# Shaping a nanobody against 7,8-dihydroneopterin aldolase

The target was 7,8-dihydroneopterin aldolase: MLTIHLHKLLFHAHHGLYEEEKLLGNNFEVDISIKHQPITEKITSLEQTTNYAMVYKLVKQRMQQPTLLLETLAQEICEMILYNFMHAEEVSITIKKLNPPINNFHGSVGITFDLKRSSINPL

The starting nanobody, numbered sequentially along its chain, was: QLQLVESGGGLVQAGGSMRLSCAASRNIFLYLVGWHRQAPGKQRELVAKIAIIHPKYADSVKGRFTISRDNTKNTVYLQMNSLKVEDTAVYYCAARRLNRPELYWGQGTQVTVSS

A model of the two together, with the target as the first chain:
């Protein structure tokens, strides 16, 4: 089983429920794992795998669209990856909000969402 | 709410070509999009869809029709070549946002293929 990782993707974005988050934004750290099942053949071309540069472009575009819940954002990113990259069987995303506007809070908050191809609906 | 407007239909001779366009009222990046058709006396059927990695086509149109999308113009296209009389139908653009149940339809555009 091949797994493609995008580690520690950094974004400034305006996700969240609070007005200060919508106005000022927050810094986010995103980690993505894409499980890919190549046939027993040797991988020699980009068509046999998932183009991580294109995955990054997709993720960046979605991260630029303000979203109220990180859970919604994570679910939609996983769906976008599965619908656009045929070799991806499973996708896992972790999204961390690095300085959440929570009084007396030291750390980050985040979510992880996992999605299998078997769980997405066709059109 | 997403609005879809088809254009490009009309009358064409068998063996000819035609391109249909579907203009969306907003960015369609988060949408699964496709074309359906309904011939007289028949049920509406899928013709082509795209937004999975590869386009998918009905067997009756494979090799003759090509679906594409231009996200910068919020537009979906259907290039129809080697047209047959049995391709005569009203063609509908359809879209569904990821993780939403709602399916949006355009008004349809008539394609008539004469022999």
């Amino acid at each position: 089983m091949l797994t493609i990782h995008l580690h520690k993707l950094l974004f400034h974005a305006h996700h969240g429920l609070y007005e200060e988050e919508k106005l000022l934004g927050n810094n986010f750290e995103v980690d993505i794992s894409i499980k890919h099942q190549p046939i027993t053949e040797k991988i020699t071309s980009l068509e046999q795998t998932t183009n991580y540069a294109m995955v990054y472009k997709l993720v960046k575009q979605r991260m630029q669209q303000p979203t109220l819940l990180l859970e919604t954002l994570a679910q939609e990113i996983c769906e976008m990856i599965l619908y656009n990259f045929m070799h991806a069987e499973e996708v896992s995303i972790t999204i961390k909000k690095l300085n959440p506007p929570i009084n007396n809070f030291h750390g980050s908050v985040g979510i992880t969402f996992d999605l299998k191809r078997s769980s997405i609906n066709p059109l | 709410q997403l609005q879809l407007v088809e254009s490009g239909g009309g009358l064409v001779q068998a063996g000819g070509s035609m391109r249909l366009s579907c203009a969306a009222s907003r960015n369609i990046f988060l949408y699964l999009v496709g074309w359906h058709r309904q011939a007289p006396g028949k049920q509406r059927e899928l013709v082509a869809k795209i937004a999975i990695i590869h386009p998918k086509y009905a067997d009756s149109v494979k090799g003759r029709f090509t679906i594409s999308r231009d996200n910068t113009k919020n537009t979906v296209y259907l290039q129809m070549n080697s047209l047959k009389v049995e391709d005569t139908a009203v063609y509908y653009c359809a879209a569904r946002r990821l993780n939403r149940p709602e399916l949006y339809w355009g008004q349809g555009t008539q394609v008539t293929v004469s022999s």

All structures and outcomes here are computed predictions, untested by experiment.

## The CDR1 and CDR2 side of the interface

The first step swapped Leu30→Arg in the binder's CDR1. By the model's reckoning, it bound about as well as the starting design, which remained the running best. Leucine had rested against the target's Arg62 and Met80. Arginine formed a salt bridge with target Glu76, but sat near the like charge of Arg62, and binder Arg97 lost its own bridge to Glu76. These effects probably cancelled out.

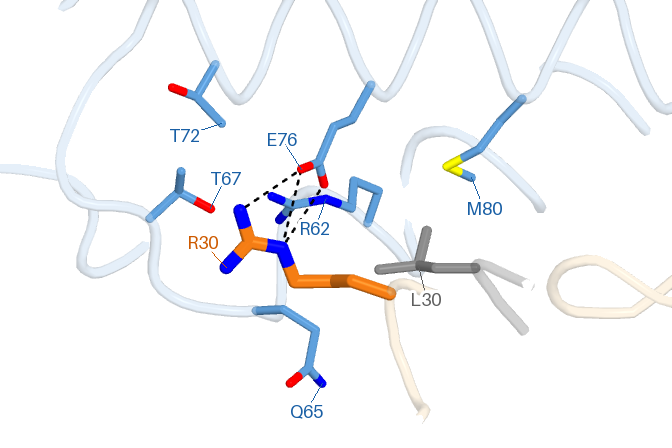
Leu30→Arg, with the old side chain in gray, the new one in orange and target residues, including Arg62, Glu76 and Met80, in blue. The close-ups each come from a single predicted structure, whose polar contacts are dashed; the text counts only contacts that most of the models share.

Ile52→Asn, in CDR2, was predicted to make the binder more potent, and it joined the running best. Isoleucine had only grazed target Asn84. Asparagine settled against the target's Leu58 and Asn84, hydrogen bonding to the latter through both side chain and backbone. An amide can donate and accept hydrogen bonds, which plausibly made it a better partner for another amide.

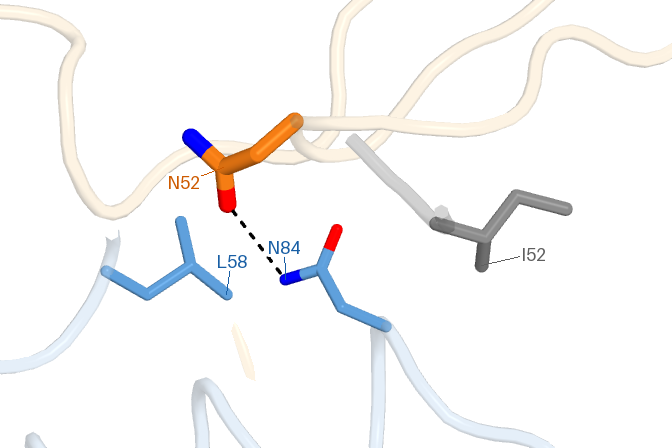
Ile52→Asn beside target Leu58 and Asn84, with the old binder laid onto the new pose.

The next variant paired Ile53→Leu in CDR2 with Asn99→Asp in CDR3. Modelled with the target, it seemed a far weaker binder and was dropped. Ile53 had nestled among target Met54, Leu58, Asn84 and Phe85, while Asn99 had hydrogen bonded to target Glu79. The variant could not be placed reliably, so altered branching at 53 and charge repulsion at 99 remained only possible causes.

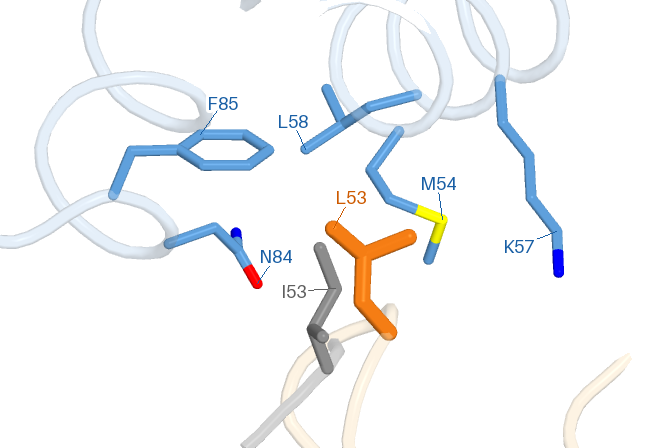
Ile53→Leu among target Met54, Leu58, Asn84 and Phe85.

Given Lys56→Glu in CDR2, the variant was expected to far surpass the running best in binding, and it took over. Lysine had brushed target Met86, and glutamate only brushed Met86 and Leu123. Nearby, however, binder His54 gained contact with the target's Asn84 and Met86, including a backbone hydrogen bond to Asn84. The charge reversal may have helped indirectly, by letting the loop settle.

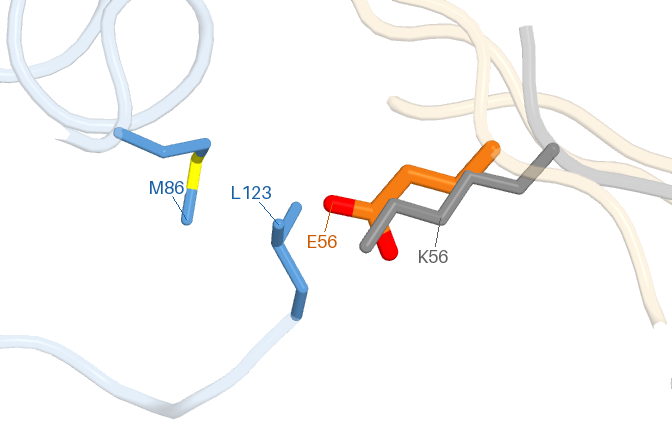
Lys56→Glu near target Met86 and Leu123.

## Around the target's Glu79, Tyr83 and Asn84

Asn99→Ser and Pro101→Arg came together in CDR3. As the model reckoned it, binding was about level with the running best, and neither was kept. Serine still hydrogen bonded to target Glu79 but gave up asparagine's contacts with Tyr83, Ile120 and Asn121. New hydrogen bonds, from binder Arg101 to target Asn121 and from binder Arg96 to target Tyr83, accompanied that loss.

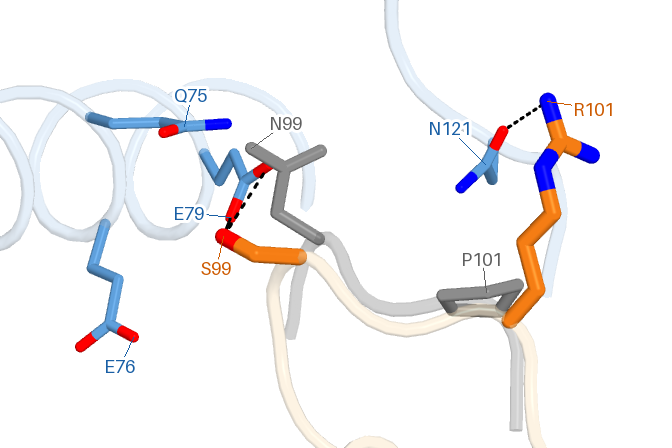
Asn99→Ser and Pro101→Arg near target Glu79 and Asn121, with the old binder laid onto the new pose.

Leu32→Pro in CDR1, together with Asn52→Phe, was predicted to leave the binder far less potent. Proline kept leucine's contact with target Leu123 and added Tyr83. Phenylalanine still lay against target Leu58 and Asn84 but could not supply the side-chain hydrogen bond, and binder His54 lost its hold on Asn84. Either those losses or proline's constraint on the backbone could have been responsible.

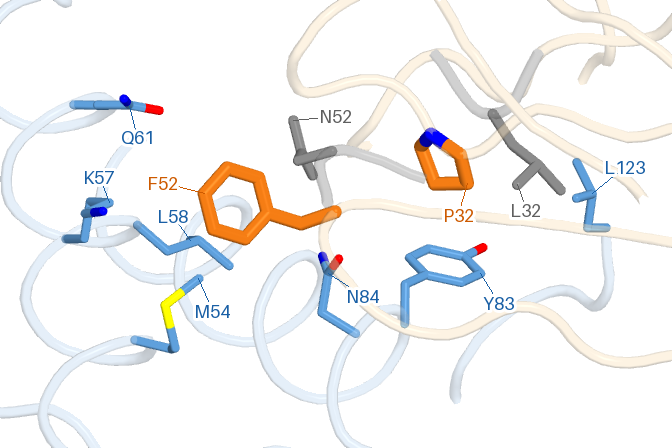
Asn52→Phe and Leu32→Pro with target Leu58, Tyr83, Asn84 and Leu123.

A variant carrying Phe29→Gln in CDR1 and Asn99→His appeared, in the modelled complex, to bind far more weakly. The phenylalanine ring had covered the target's Gln61, Arg62, Gln65 and Met80, whereas glutamine scarcely reached Gln65. Histidine lay against target Gln75 and Glu76, keeping just a backbone hydrogen bond to Glu79. Both sites lost contacts, so neither swap could be singled out.

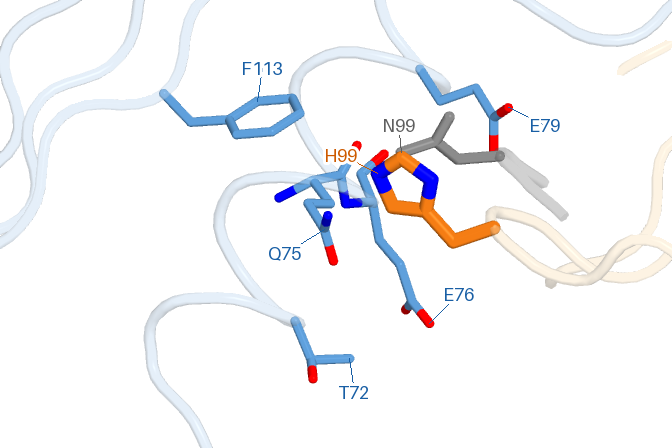
Asn99→His near target Gln75, Glu76 and Glu79, with the old binder laid onto the new pose.

With Asn99→Arg alone, binding was expected to fall far short of the running best. Arginine kept the packing against target Glu79, Tyr83 and Ile120, formed a salt bridge with Glu79 and bonded to the backbone of Ser119. Asparagine's hydrogen bonds to target Tyr83 and Asn121 disappeared, as did binder Asn52's packing against target Asn84. Perhaps the long side chain cost more to accommodate than its charge repaid.

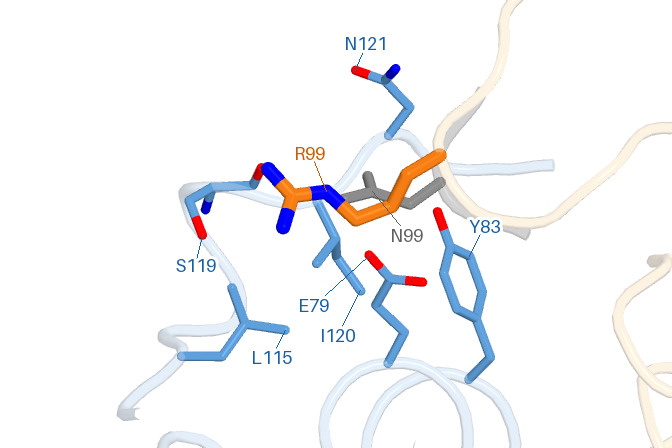
Asn99→Arg among target Glu79, Tyr83, Ser119 and Ile120.

By the model's estimate, Leu32→Glu gave a far weaker binder than the running best. Leucine had leaned on target Leu123, but glutamate found no lasting partner. The whole binder shifted, and its Asn52, Ile53 and His54 each lost an interaction with target Asn84. A carboxylate probably suited this greasy spot poorly, with effects that spread to CDR2.

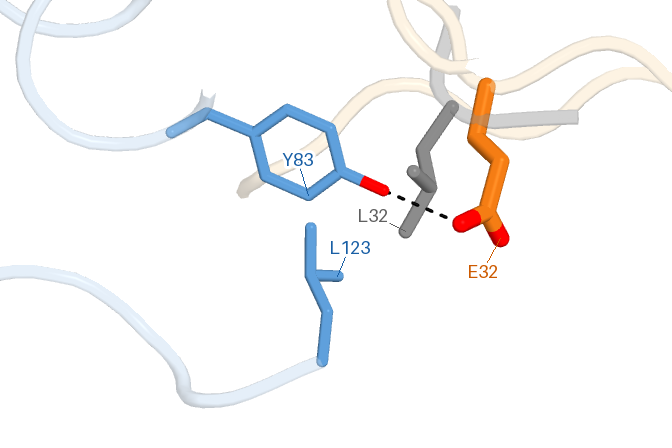
Leu32→Glu beside target Tyr83 and Leu123.

Asn52→Pro rendered the binder far less potent in the prediction. Proline has neither a polar side chain nor a backbone NH, and the hydrogen bonds to target Asn84 vanished, leaving only glancing contacts. The pose moved, and binder Asn99 lost its bond to target Glu79. This suggested that Asn52 helped position the entire nanobody.

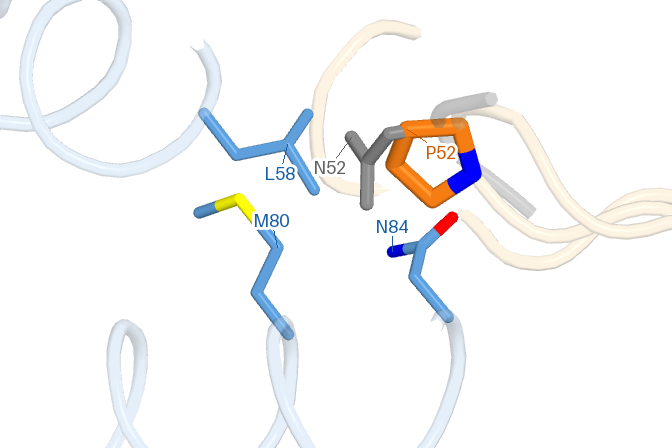
Asn52→Pro with target Leu58, Met80 and Asn84.

Modelled on the target, the variant with only Asn99→Ser seemed no different as a binder and was not kept. Serine held target Glu79 through side-chain and backbone hydrogen bonds and touched Gln75, letting go of Tyr83, Ile120 and Asn121. Binder Leu32 picked up Tyr83, which may have helped compensate.

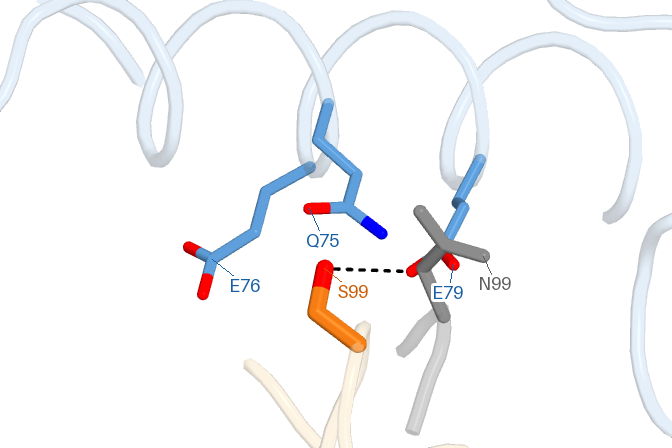
Asn99→Ser near target Gln75, Glu76 and Glu79, with the old binder laid onto the new pose.

## The target's Met80 patch and C-terminal tail

Given Leu30→Val, the variant was expected to bind far less well than the running best. Valine touched the same target residues as leucine, Glu76 and Met80, so the local contacts did not explain the drop. Farther away, binder His54 lost its contacts with target Asn84 and Met86. The shorter, beta-branched side chain may have subtly changed how the loops sat.

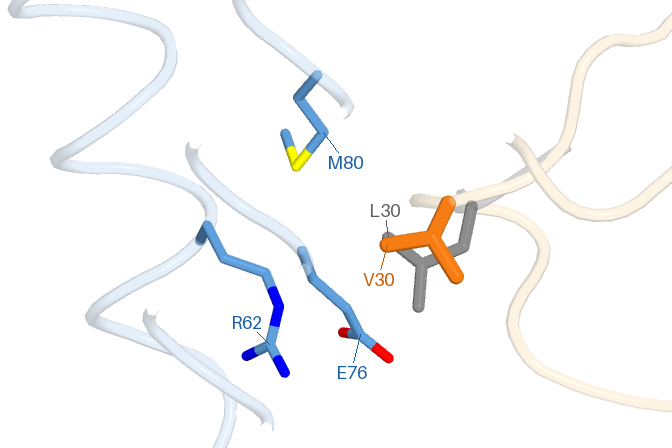
Leu30→Val with target Arg62, Glu76 and Met80.

The model judged the CDR3 variant Arg100→Lys about as good a binder as the running best, which stayed in place. Both side chains merely skimmed target Asn121, consistent with a peripheral position where one positive residue could stand in for another.

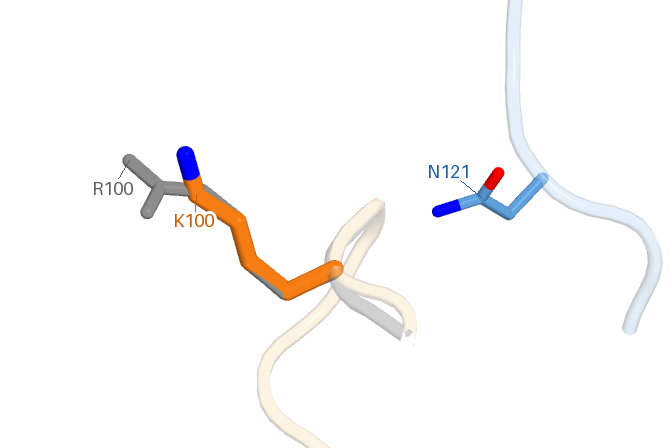
Arg100→Lys beside target Asn121.

Asn99→Gly was predicted to leave the binder about equally potent and was not carried forward. Without a side chain, the position made only a backbone hydrogen bond to target Glu79. Elsewhere, the binder's Leu32, Glu56 and Ala94 gained packing against target Tyr83, Met86 and Leu123, respectively. Asparagine's extensive network was apparently replaceable.

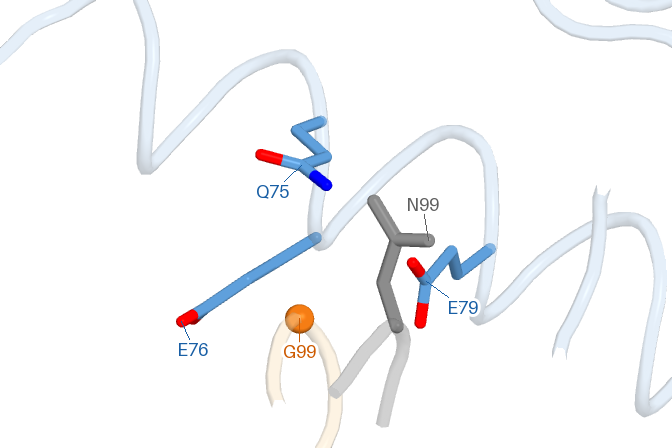
Asn99→Gly near target Gln75, Glu76 and Glu79, with the old binder laid onto the new pose.

The CDR3 variant Leu98→Lys, modelled with the target, looked a far weaker binder. Leucine had sat against the target's Met80 and Tyr83. With lysine there was no dependable pose to inspect, though the cost of burying a charge against those largely nonpolar side chains was a plausible cause.

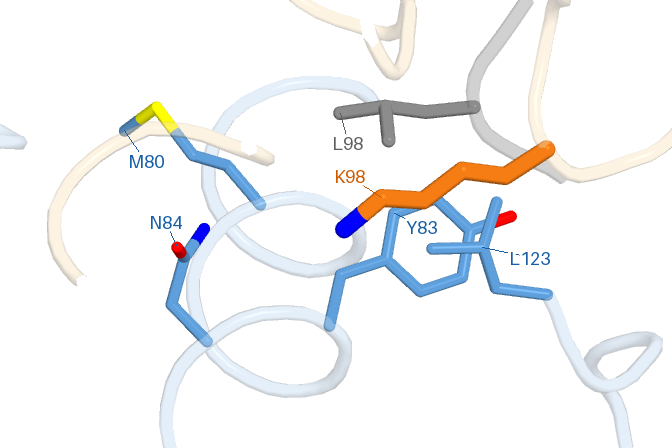
Leu98→Lys near target Met80 and Tyr83.

With His54→Asn in CDR2, predicted binding fell far below the running best. Histidine had lain against target Asn84 and Met86, while asparagine offered only a hydrogen bond to the backbone of Asn84. Binder Ile53 also lost its packing against target Asn84 and Phe85, hinting that the ring helped seat its neighbor.

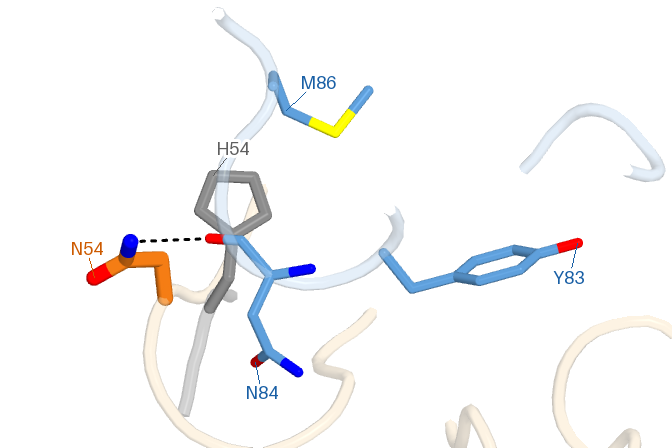
His54→Asn with target Tyr83, Asn84 and Met86.

The next step combined Leu98→Asn and Pro101→Arg. By the model's reckoning, this was a stronger binder, and it became the running best. Asn98 kept contact with target Tyr83 but left Met80, and Arg101, like proline, hardly reached target Asn121. Tyr83 gained packing from binder Leu32 and a hydrogen bond from binder Asn99, while binder Glu56 closed in on target Leu123. A snugger fit there may explain the gain, but neither swap was tested alone.

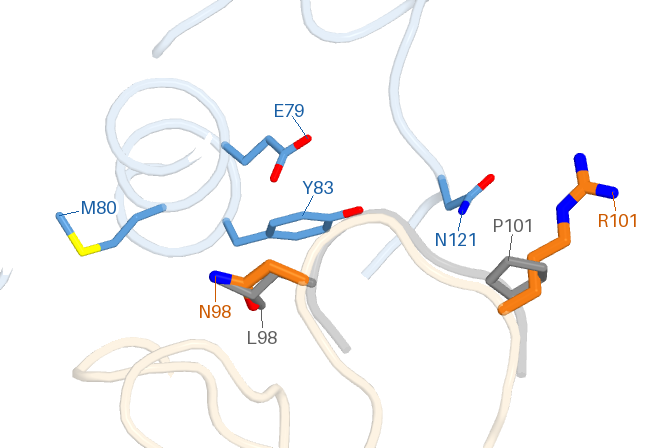
Leu98→Asn and Pro101→Arg with target Glu79, Met80, Tyr83 and Asn121.

## The target's acidic pair, Glu76 and Glu79

Leu32→Arg, with Arg97→Asn in CDR3, was predicted to make the binder far less potent than the new running best. Leu32 had lain against target Tyr83 and Leu123, and Arg97 had formed a salt bridge with target Glu76. No trustworthy pose emerged. Adding charge at a hydrophobic contact, removing the bridging charge, or both could have done the damage.

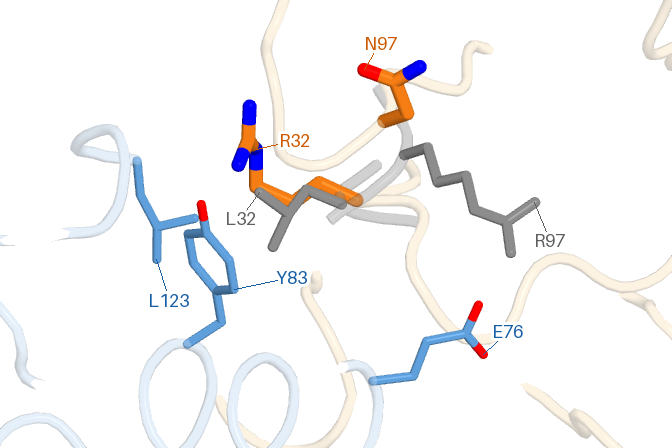
Leu32→Arg and Arg97→Asn with target Glu76, Tyr83 and Leu123.

Asn99→Arg was then modelled on the updated design, and it again seemed a far weaker binder. Arginine formed salt bridges with target Glu76 and Glu79 but abandoned asparagine's contacts with Tyr83, Ile120 and Asn121. Serine and glycine had earlier shed those contacts without evident harm, so bulk was the likelier problem.

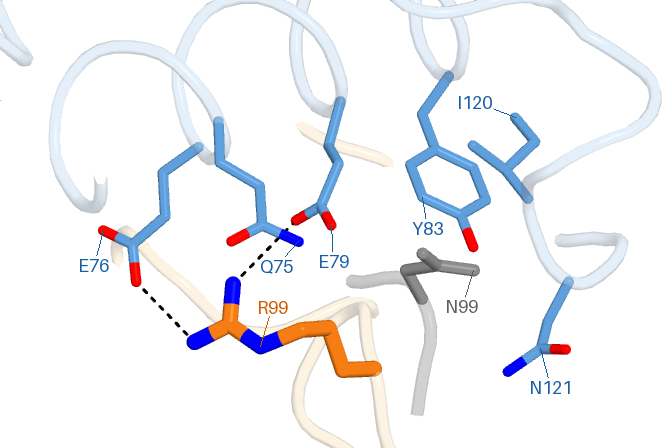
Asn99→Arg among target Glu76, Glu79, Tyr83 and Asn121.

## What this target wants from a binder

The overall best design carried Ile52→Asn, Lys56→Glu, Leu98→Asn and Pro101→Arg. It had a confidently modelled interface and was predicted to bind far better than the start.

Its sequence was: QLQLVESGGGLVQAGGSMRLSCAASRNIFLYLVGWHRQAPGKQRELVAKIANIHPEYADSVKGRFTISRDNTKNTVYLQMNSLKVEDTAVYYCAARRNNRRELYWGQGTQVTVSS

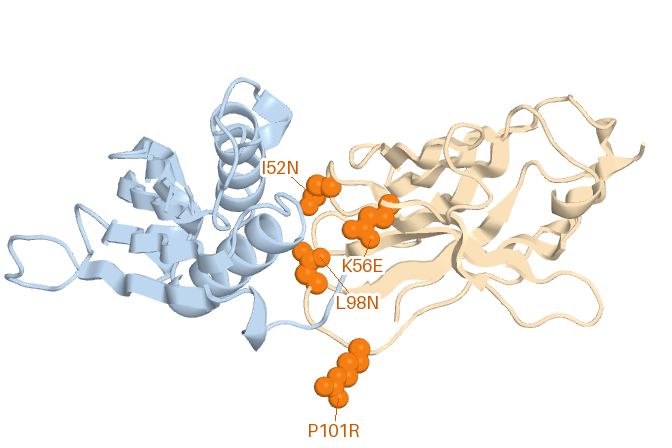
The whole final complex, with the target in pale blue, the binder in pale orange and the side chains that differ from the start as orange spheres.

The predictions favored a CDR2 built around target Asn84: a hydrogen-bonding asparagine at binder position 52, isoleucine at 53 against target Met54, Leu58 and Phe85, and histidine at 54 reaching target Met86. Glutamate was much preferred to lysine at binder position 56, despite little direct contact.

In CDR1 they favored hydrophobic side chains: binder Phe29 over target Gln61, Arg62 and Met80, and binder Leu32 against target Tyr83 and Leu123. Binder position 30 accepted leucine or arginine, but not the shorter valine.

In CDR3, the best design kept binder Arg97 paired with target Glu76, though this residue, like binder Phe29 and Ile53, was never changed alone. The predictions favored an uncharged residue at binder position 98 against target Tyr83, ideally asparagine accompanied by Arg101, and a small neutral one at 99, where asparagine, serine and glycine all served.

They argued against charge at binder position 32, proline at 52, lysine at 98 and bulk at 99, even where that bulk brought new salt bridges.